# Mutating a nanobody against a VRR-NUC domain protein

A lone tryptophan is the only aromatic residue in this site, which otherwise offers aliphatic and charged side chains across helices, strands and loops. The target is a VRR-NUC domain-containing protein from a marine sediment metagenome.

Target: MPKQGPEYRFRTRLCRRFDWAGYVAVKCAGSRPFDLIVMKGGYVAAVELKALGEDISPEQRSMQVRLAEQAGIDLILLRQYPRGRVLAVSLLEGDLSERGLQMLIEVLEGFLVDE

Starting nanobody: QVQLVESGGGLVQAGGSLRLSCAASGRIGSNYLMGWFRQAPGKEREIVGAIWWGDGKTYYADSVRGRVTISRDYAQNTVYLQMNSLKPEDTAVYYCAAREILKPGPGGYEFLKIYWGQGTQVTVSS

The predicted pose of the binder on its target:
């Protein structure tokens, strides 16, 4: 069960922000295999949203990494901290793709100021 | 702490050009992303583009592709937005923004607090 309050509001606003930035966002049933799959112009990424203090189980992380690698897509964890800070981490080896960073800029820059 | 002041807004005819300036007070580090945003009446604030203060790499929204250029001047601590071939739909309040983005390790970014200017009005008449 996701945490209520600020984390729930973060998830809700994030989904709307993806839509406004022109991404097709798909919420996976039961948050499996991912919380969201987002797509725009040939770019596809899997996104996991975690509250402060929550972690992805080792089993879930292994499955998500395997699927993202098979699909050739980014796998990004987003964690919101107090005062509008957001940690964005690729769960795959290596750096986040340039296209993935562009997506984060498009989506995160416009909405995080209002917290 | 960073304060931002936009200037250069005004009325311009369609097809015209305008250059906006954003003067920053305070230290702007190389890992700051400096951005331009706009908000038209009844619409959400949207990114126009951004520039890394350090290496000058730029990002532009599709809606302005090929018509805008963002640049920076270290000596004046200022970011510019050059807009060309202006259209009535570019009418909006334009905001400058600054955000420090940390890279704590491979594959990760921490987006810190964003600082906003007060905005400058751009009106494009037909």

All structures and binding effects were computed, not measured. Numbering runs sequentially along each chain, without an antibody scheme. Residues belong to the nanobody unless labelled as the target's. Each mutant was made from, and compared with, the working design, the best so far.

## T58P, L102K, Y109E

The first mutant combined T to P at position 58, L to K at 102 and Y to E at 109. Only Y109, in CDR3, had steady contacts, pairing backbones with target A88 and packing against target L96 and L101. The predicted effect was strongly negative, and no reliable pose emerged. A carboxylate probably suited those leucines poorly, though no mutation was isolated.

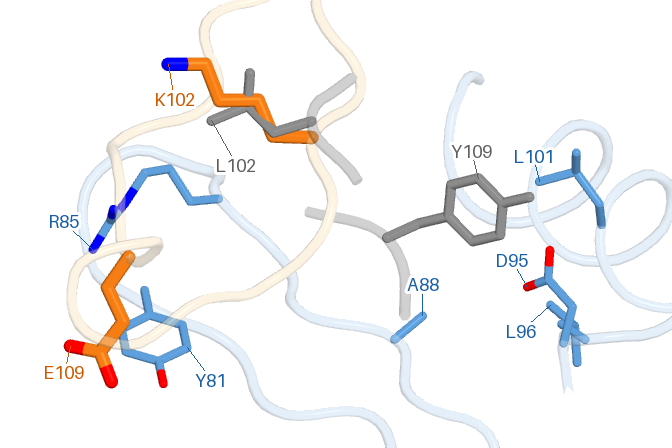
Y109E and L102K overlaid on the earlier pose near target A88, L96 and L101, with old side chains gray, new ones orange and target residues blue. Throughout, dashed lines are the polar contacts of just the one model drawn; the discussion ignores those that don't recur across predictions.

## K57N, F111I, L112T

Next came K to N at position 57, F to I at 111 and L to T at 112. K57 had formed a salt bridge with target E98, F111 had engaged target V86, L104 and L108, and L112 had rested on target R85. A far weaker binder was expected. The complex could not be modelled confidently, perhaps because a charge pair and hydrophobic bulk went together.

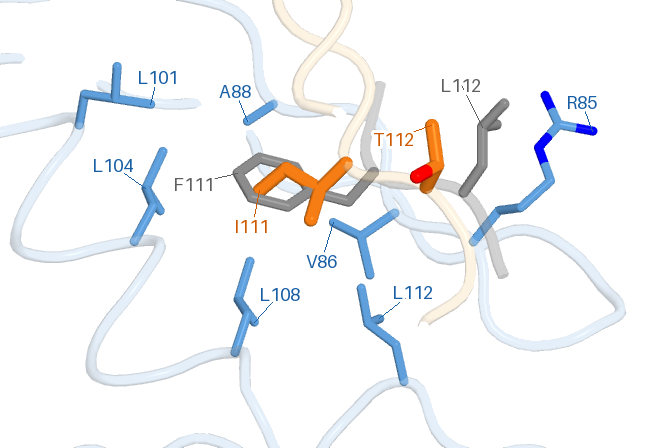
F111I and L112T near target R85, V86, L104 and L108.

## W52R

In CDR2, W to R at position 52 replaced a ring that only grazed target L101. This was predicted to impair binding. Arginine grazed the same leucine, and contacts appeared elsewhere, so the contacts did not explain the loss.

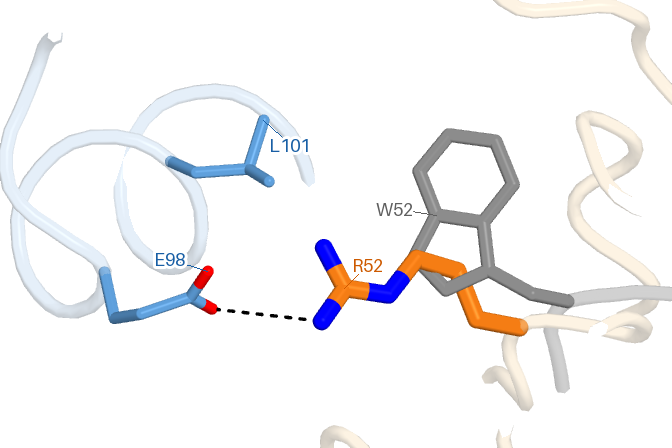
W52R beside target E98 and L101.

## L33I, G108P, Y109M

This mutant carried L to I at position 33, G to P at 108 and Y to M at 109. L33, in CDR1, had touched target I105 and E109, G108 had skimmed target A88 and V89, and Y109 had covered target L96 and L101. Binding was predicted to suffer severely, leaving no dependable pose. Proline may have distorted the backbone pairing, or the ring may have been missed.

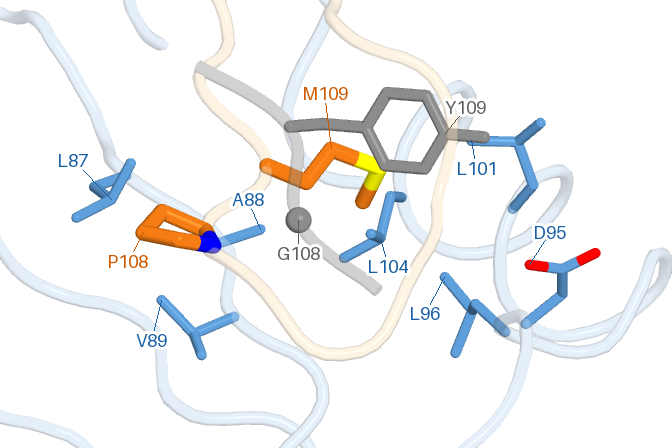
Y109M and G108P near target A88, V89, L96 and L101.

## I101Y

The mutation I to Y at position 101 altered a CDR3 residue that scarcely reached target E109. Its predicted effect was sharply negative. No credible pose remained, which so faint a contact could not explain.

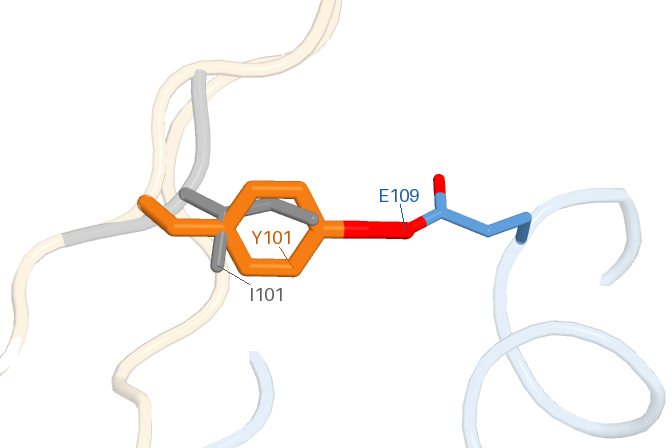
I101Y beside target E109.

## G108I

With G to I at position 108, a side chain was added where glycine had skimmed target A88 and V89. The mutant was expected to be a stronger binder and became the working design. I108 packed against target V89, plausibly covering exposed hydrophobic surface with a branched residue suited to strand geometry. R99 also gained a hydrogen bond to the target G84 backbone.

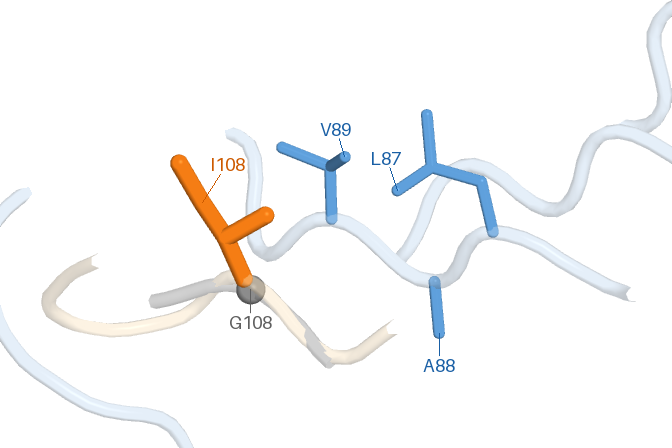
G108I against target L87, A88 and V89.

## G107N, I108L, Y109F

Three neighbours changed: G to N at position 107, I to L at 108 and Y to F at 109. G107 had hydrogen-bonded to target S90 and D95, I108 had touched target V89, and Y109 target A88, L96 and L101. The predicted effect was negative. Packing and backbone pairing survived, but the bond to target D95 and R99's bond to target G84 disappeared, possibly because the loop settled differently without glycine.

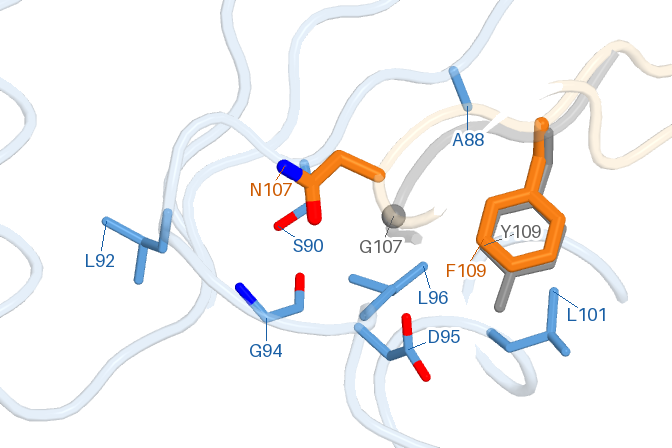
G107N and Y109F near target S90, D95, L96 and L101.

## L33T, F111L, L112G

Here the mutations were L to T at position 33, F to L at 111 and L to G at 112. L33 had contacted target I105 and E109, F111 target V86, L104 and L108, and L112, lightly, target G84 and R85. They were predicted to impair binding greatly. T33 hardly reached target I105, while L111 kept its backbone bond but lost packing on target V86. Smaller side chains probably left the interface underfilled.

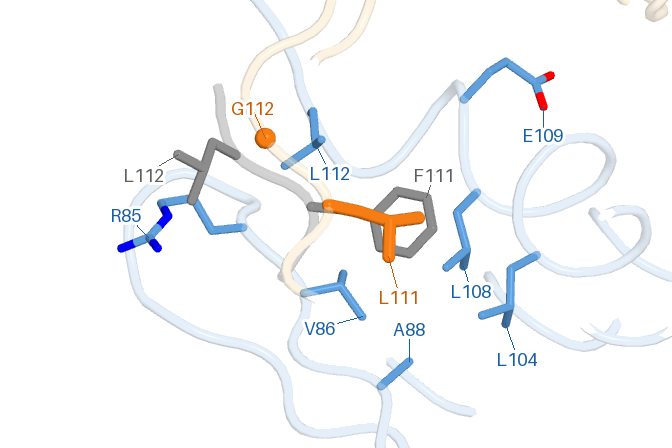
F111L and L112G near target V86, L104 and L108.

## L33V, Y59D, K113Y

This mutant joined L to V at position 33, Y to D at 59 and K to Y at 113. L33 and Y59 had shared target I105, Y59 also touching target Q102, while K113 sat near the like-charged target R83. A much weaker binder was expected. The pose shifted, and neither V33 nor D59 held a steady contact. Losing this grip on the helix likely outweighed any relief of repulsion.

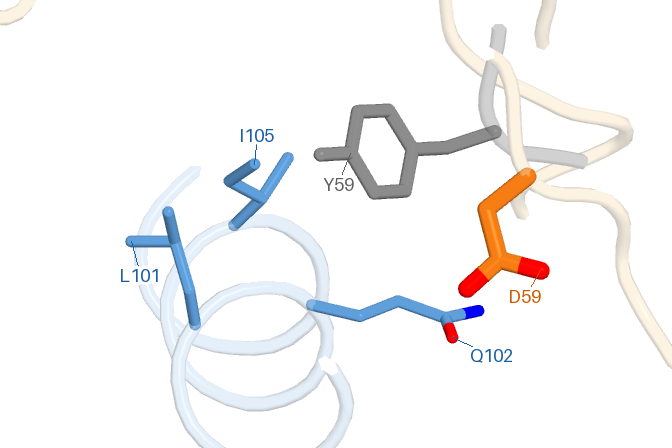
Y59D near target L101, Q102 and I105.

## L33F, R99I, Y115R

The next set was L to F at position 33, R to I at 99 and Y to R at 115. L33 had lain against target I105 and E109, R99 had bonded to the target G84 backbone, and Y115 had no steady partner. The predicted effect was positive, and all three were kept. F33 packed on target I105, I99 brushed target I105 and L112, and R115 formed a salt bridge with target D114. Both hydrophobic coverage and the new charge pair may have helped.

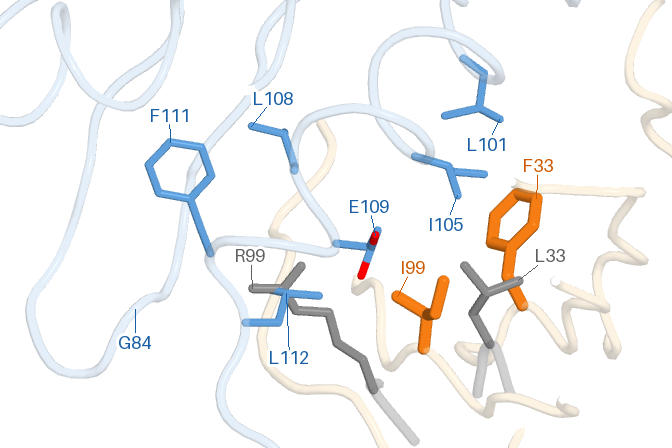
R99I and L33F around target I105, E109 and L112.

## Y32D, L102K, K113R

Then came Y to D at position 32, L to K at 102 and K to R at 113. Only K113 had a steady contact, with target E115. The combination was predicted to improve binding and became the working design. D32 and K102 found no steady partners, and R113 approached the like-charged target R85. The benefit was possibly indirect, since W52 and I99 now packed against target I105, and I99 also against target L112.

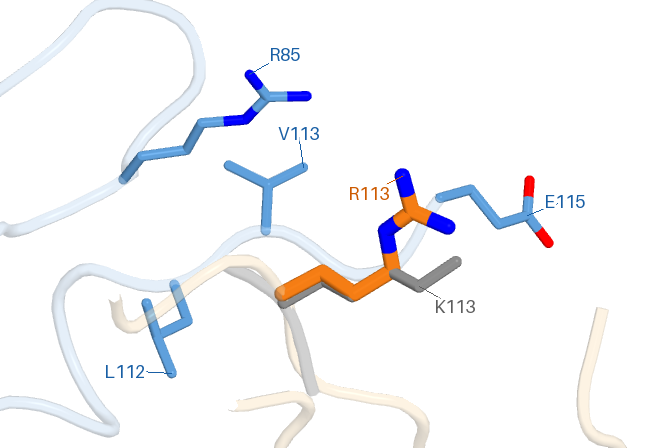
K113R near target R85 and E115.

## K57L, L112G, I114E

This mutant introduced K to L at position 57, L to G at 112 and I to E at 114. K57 had paired with target E98, L112 had made only glancing contacts, and I114 had packed on target L112 and V113, sharing a backbone bond with the latter. The predicted effect was heavily negative. The salt bridges to target E98 and D114 vanished, as did that backbone bond. E114 lay close to target D114, suggesting repulsion.

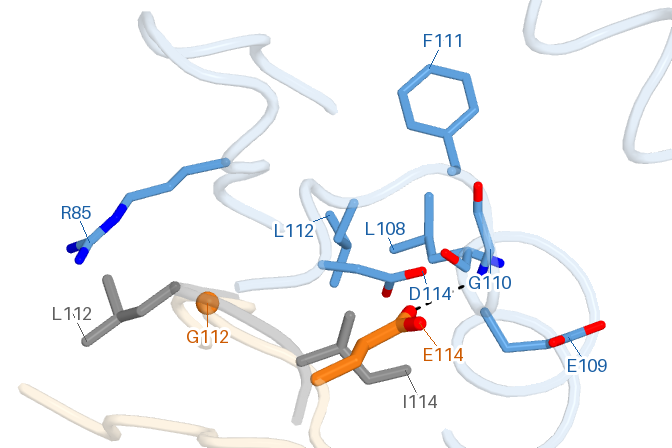
I114E and L112G near target G110, L112 and D114.

## I108A, R113K, R115Y

Two reversions, R to K at position 113 and R to Y at 115, accompanied I to A at 108. R113 had been near target R85, R115 paired with target D114, and I108 against target V89. The mutant was expected to bind more weakly. A108 barely reached target V89 and Y115 could not maintain the salt bridge; either loss could have contributed.

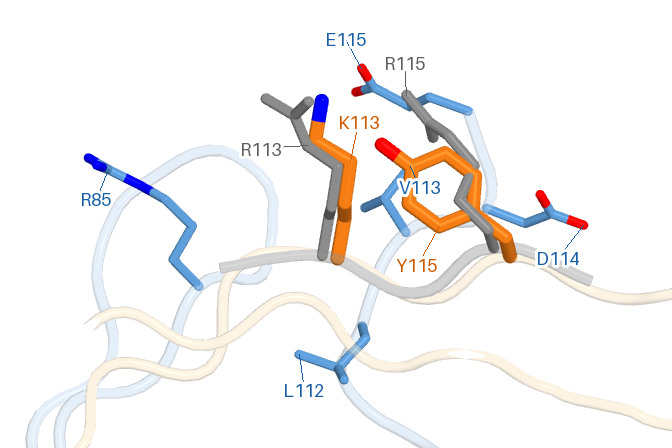
R113K and R115Y near target R85, D114 and E115.

## I114R

Alone, I to R at position 114 replaced the side chain lying on target L112 and V113. Binding was predicted to weaken. Arginine gained hydrogen bonds and a salt bridge with target E109, but stopped packing on target V113. The polar gains apparently did not repay the cost of putting charge on a hydrophobic patch.

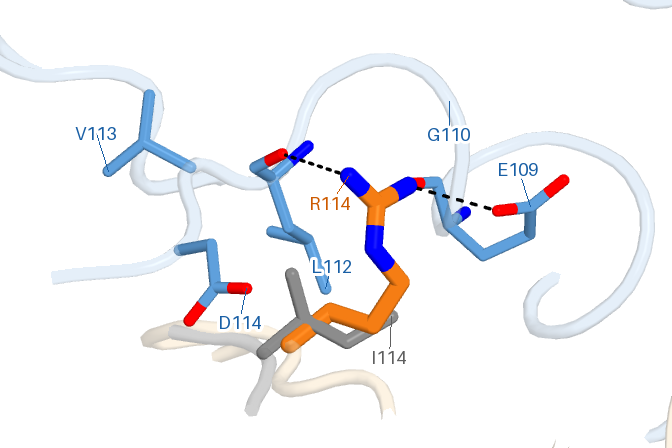
I114R among target E109, L112 and V113.

## I108T, Y109V, I114T

The mutations I to T at position 108, Y to V at 109 and I to T at 114 affected residues covering target V89, L96/L101 and L112/V113, respectively. Y109 also hydrogen-bonded to target D95 and L96. The expected result was a far weaker binder. T108 moved to target L87, V109 lost target L101 and both those hydrogen bonds, and T114 barely made contact. The shorter side chains probably buried too little surface.

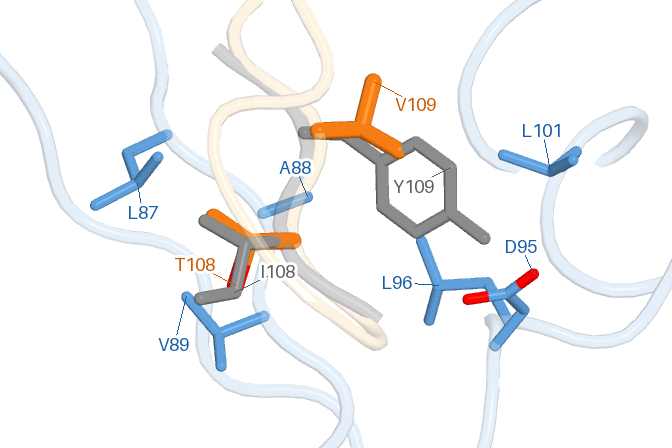
Y109V and I108T near target L87, V89, L96 and L101.

## Y59K

In CDR2, Y to K at position 59 removed a ring resting on target E98 and Q102. This was predicted to impair binding substantially. Lysine touched only target Q102, forming no salt bridge with target E98, and Y109 lost its bond to target D95. The broad ring seemingly mattered more than complementary charge.

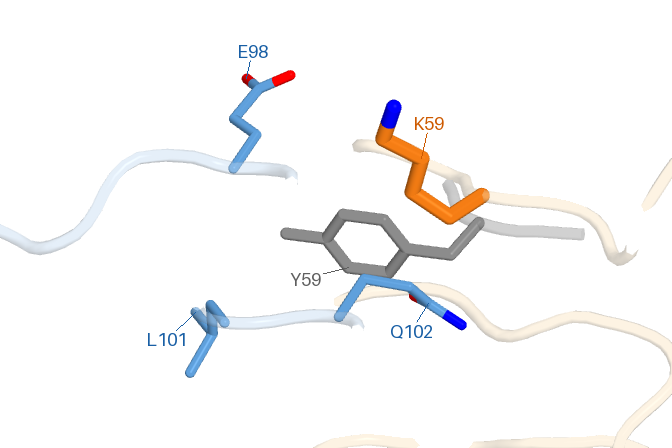
Y59K beside target E98, L101 and Q102.

## What the target wants

The best design was the Y32D, L102K, K113R mutant, which also carried G108I, L33F, R99I and Y115R. Its interface was modelled confidently, and it was expected to bind far more strongly than the starting nanobody.

Final nanobody: QVQLVESGGGLVQAGGSLRLSCAASGRIGSNDFMGWFRQAPGKEREIVGAIWWGDGKTYYADSVRGRVTISRDYAQNTVYLQMNSLKPEDTAVYYCAAIEIKKPGPGIYEFLRIRWGQGTQVTVSS

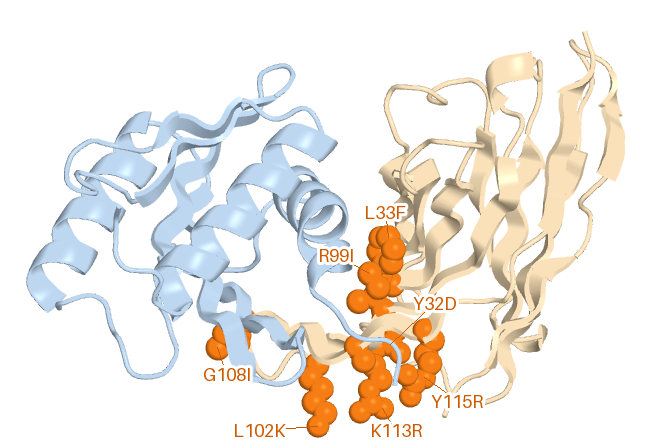
The final complex, with the target pale blue, the nanobody pale orange and mutated side chains as orange spheres.

The predictions favored a CDR3 that paired its backbone with the target strand through G107, Y109 and F111, with aromatic rings at 109 and 111 reaching the target's leucines. They favored isoleucine at 108 and 114, over target V89 and V113, and tyrosine at 59. F33, W52 and I99 supplied hydrophobic cover around target I105, while K57, K103 and R115 met target E98, D95 and D114. Many of these preferences rested on combined mutations.

The changes to avoid, by prediction, were shrinking the hydrophobic contacts, placing charge at 52, 59 or 114, and introducing tyrosine at 101.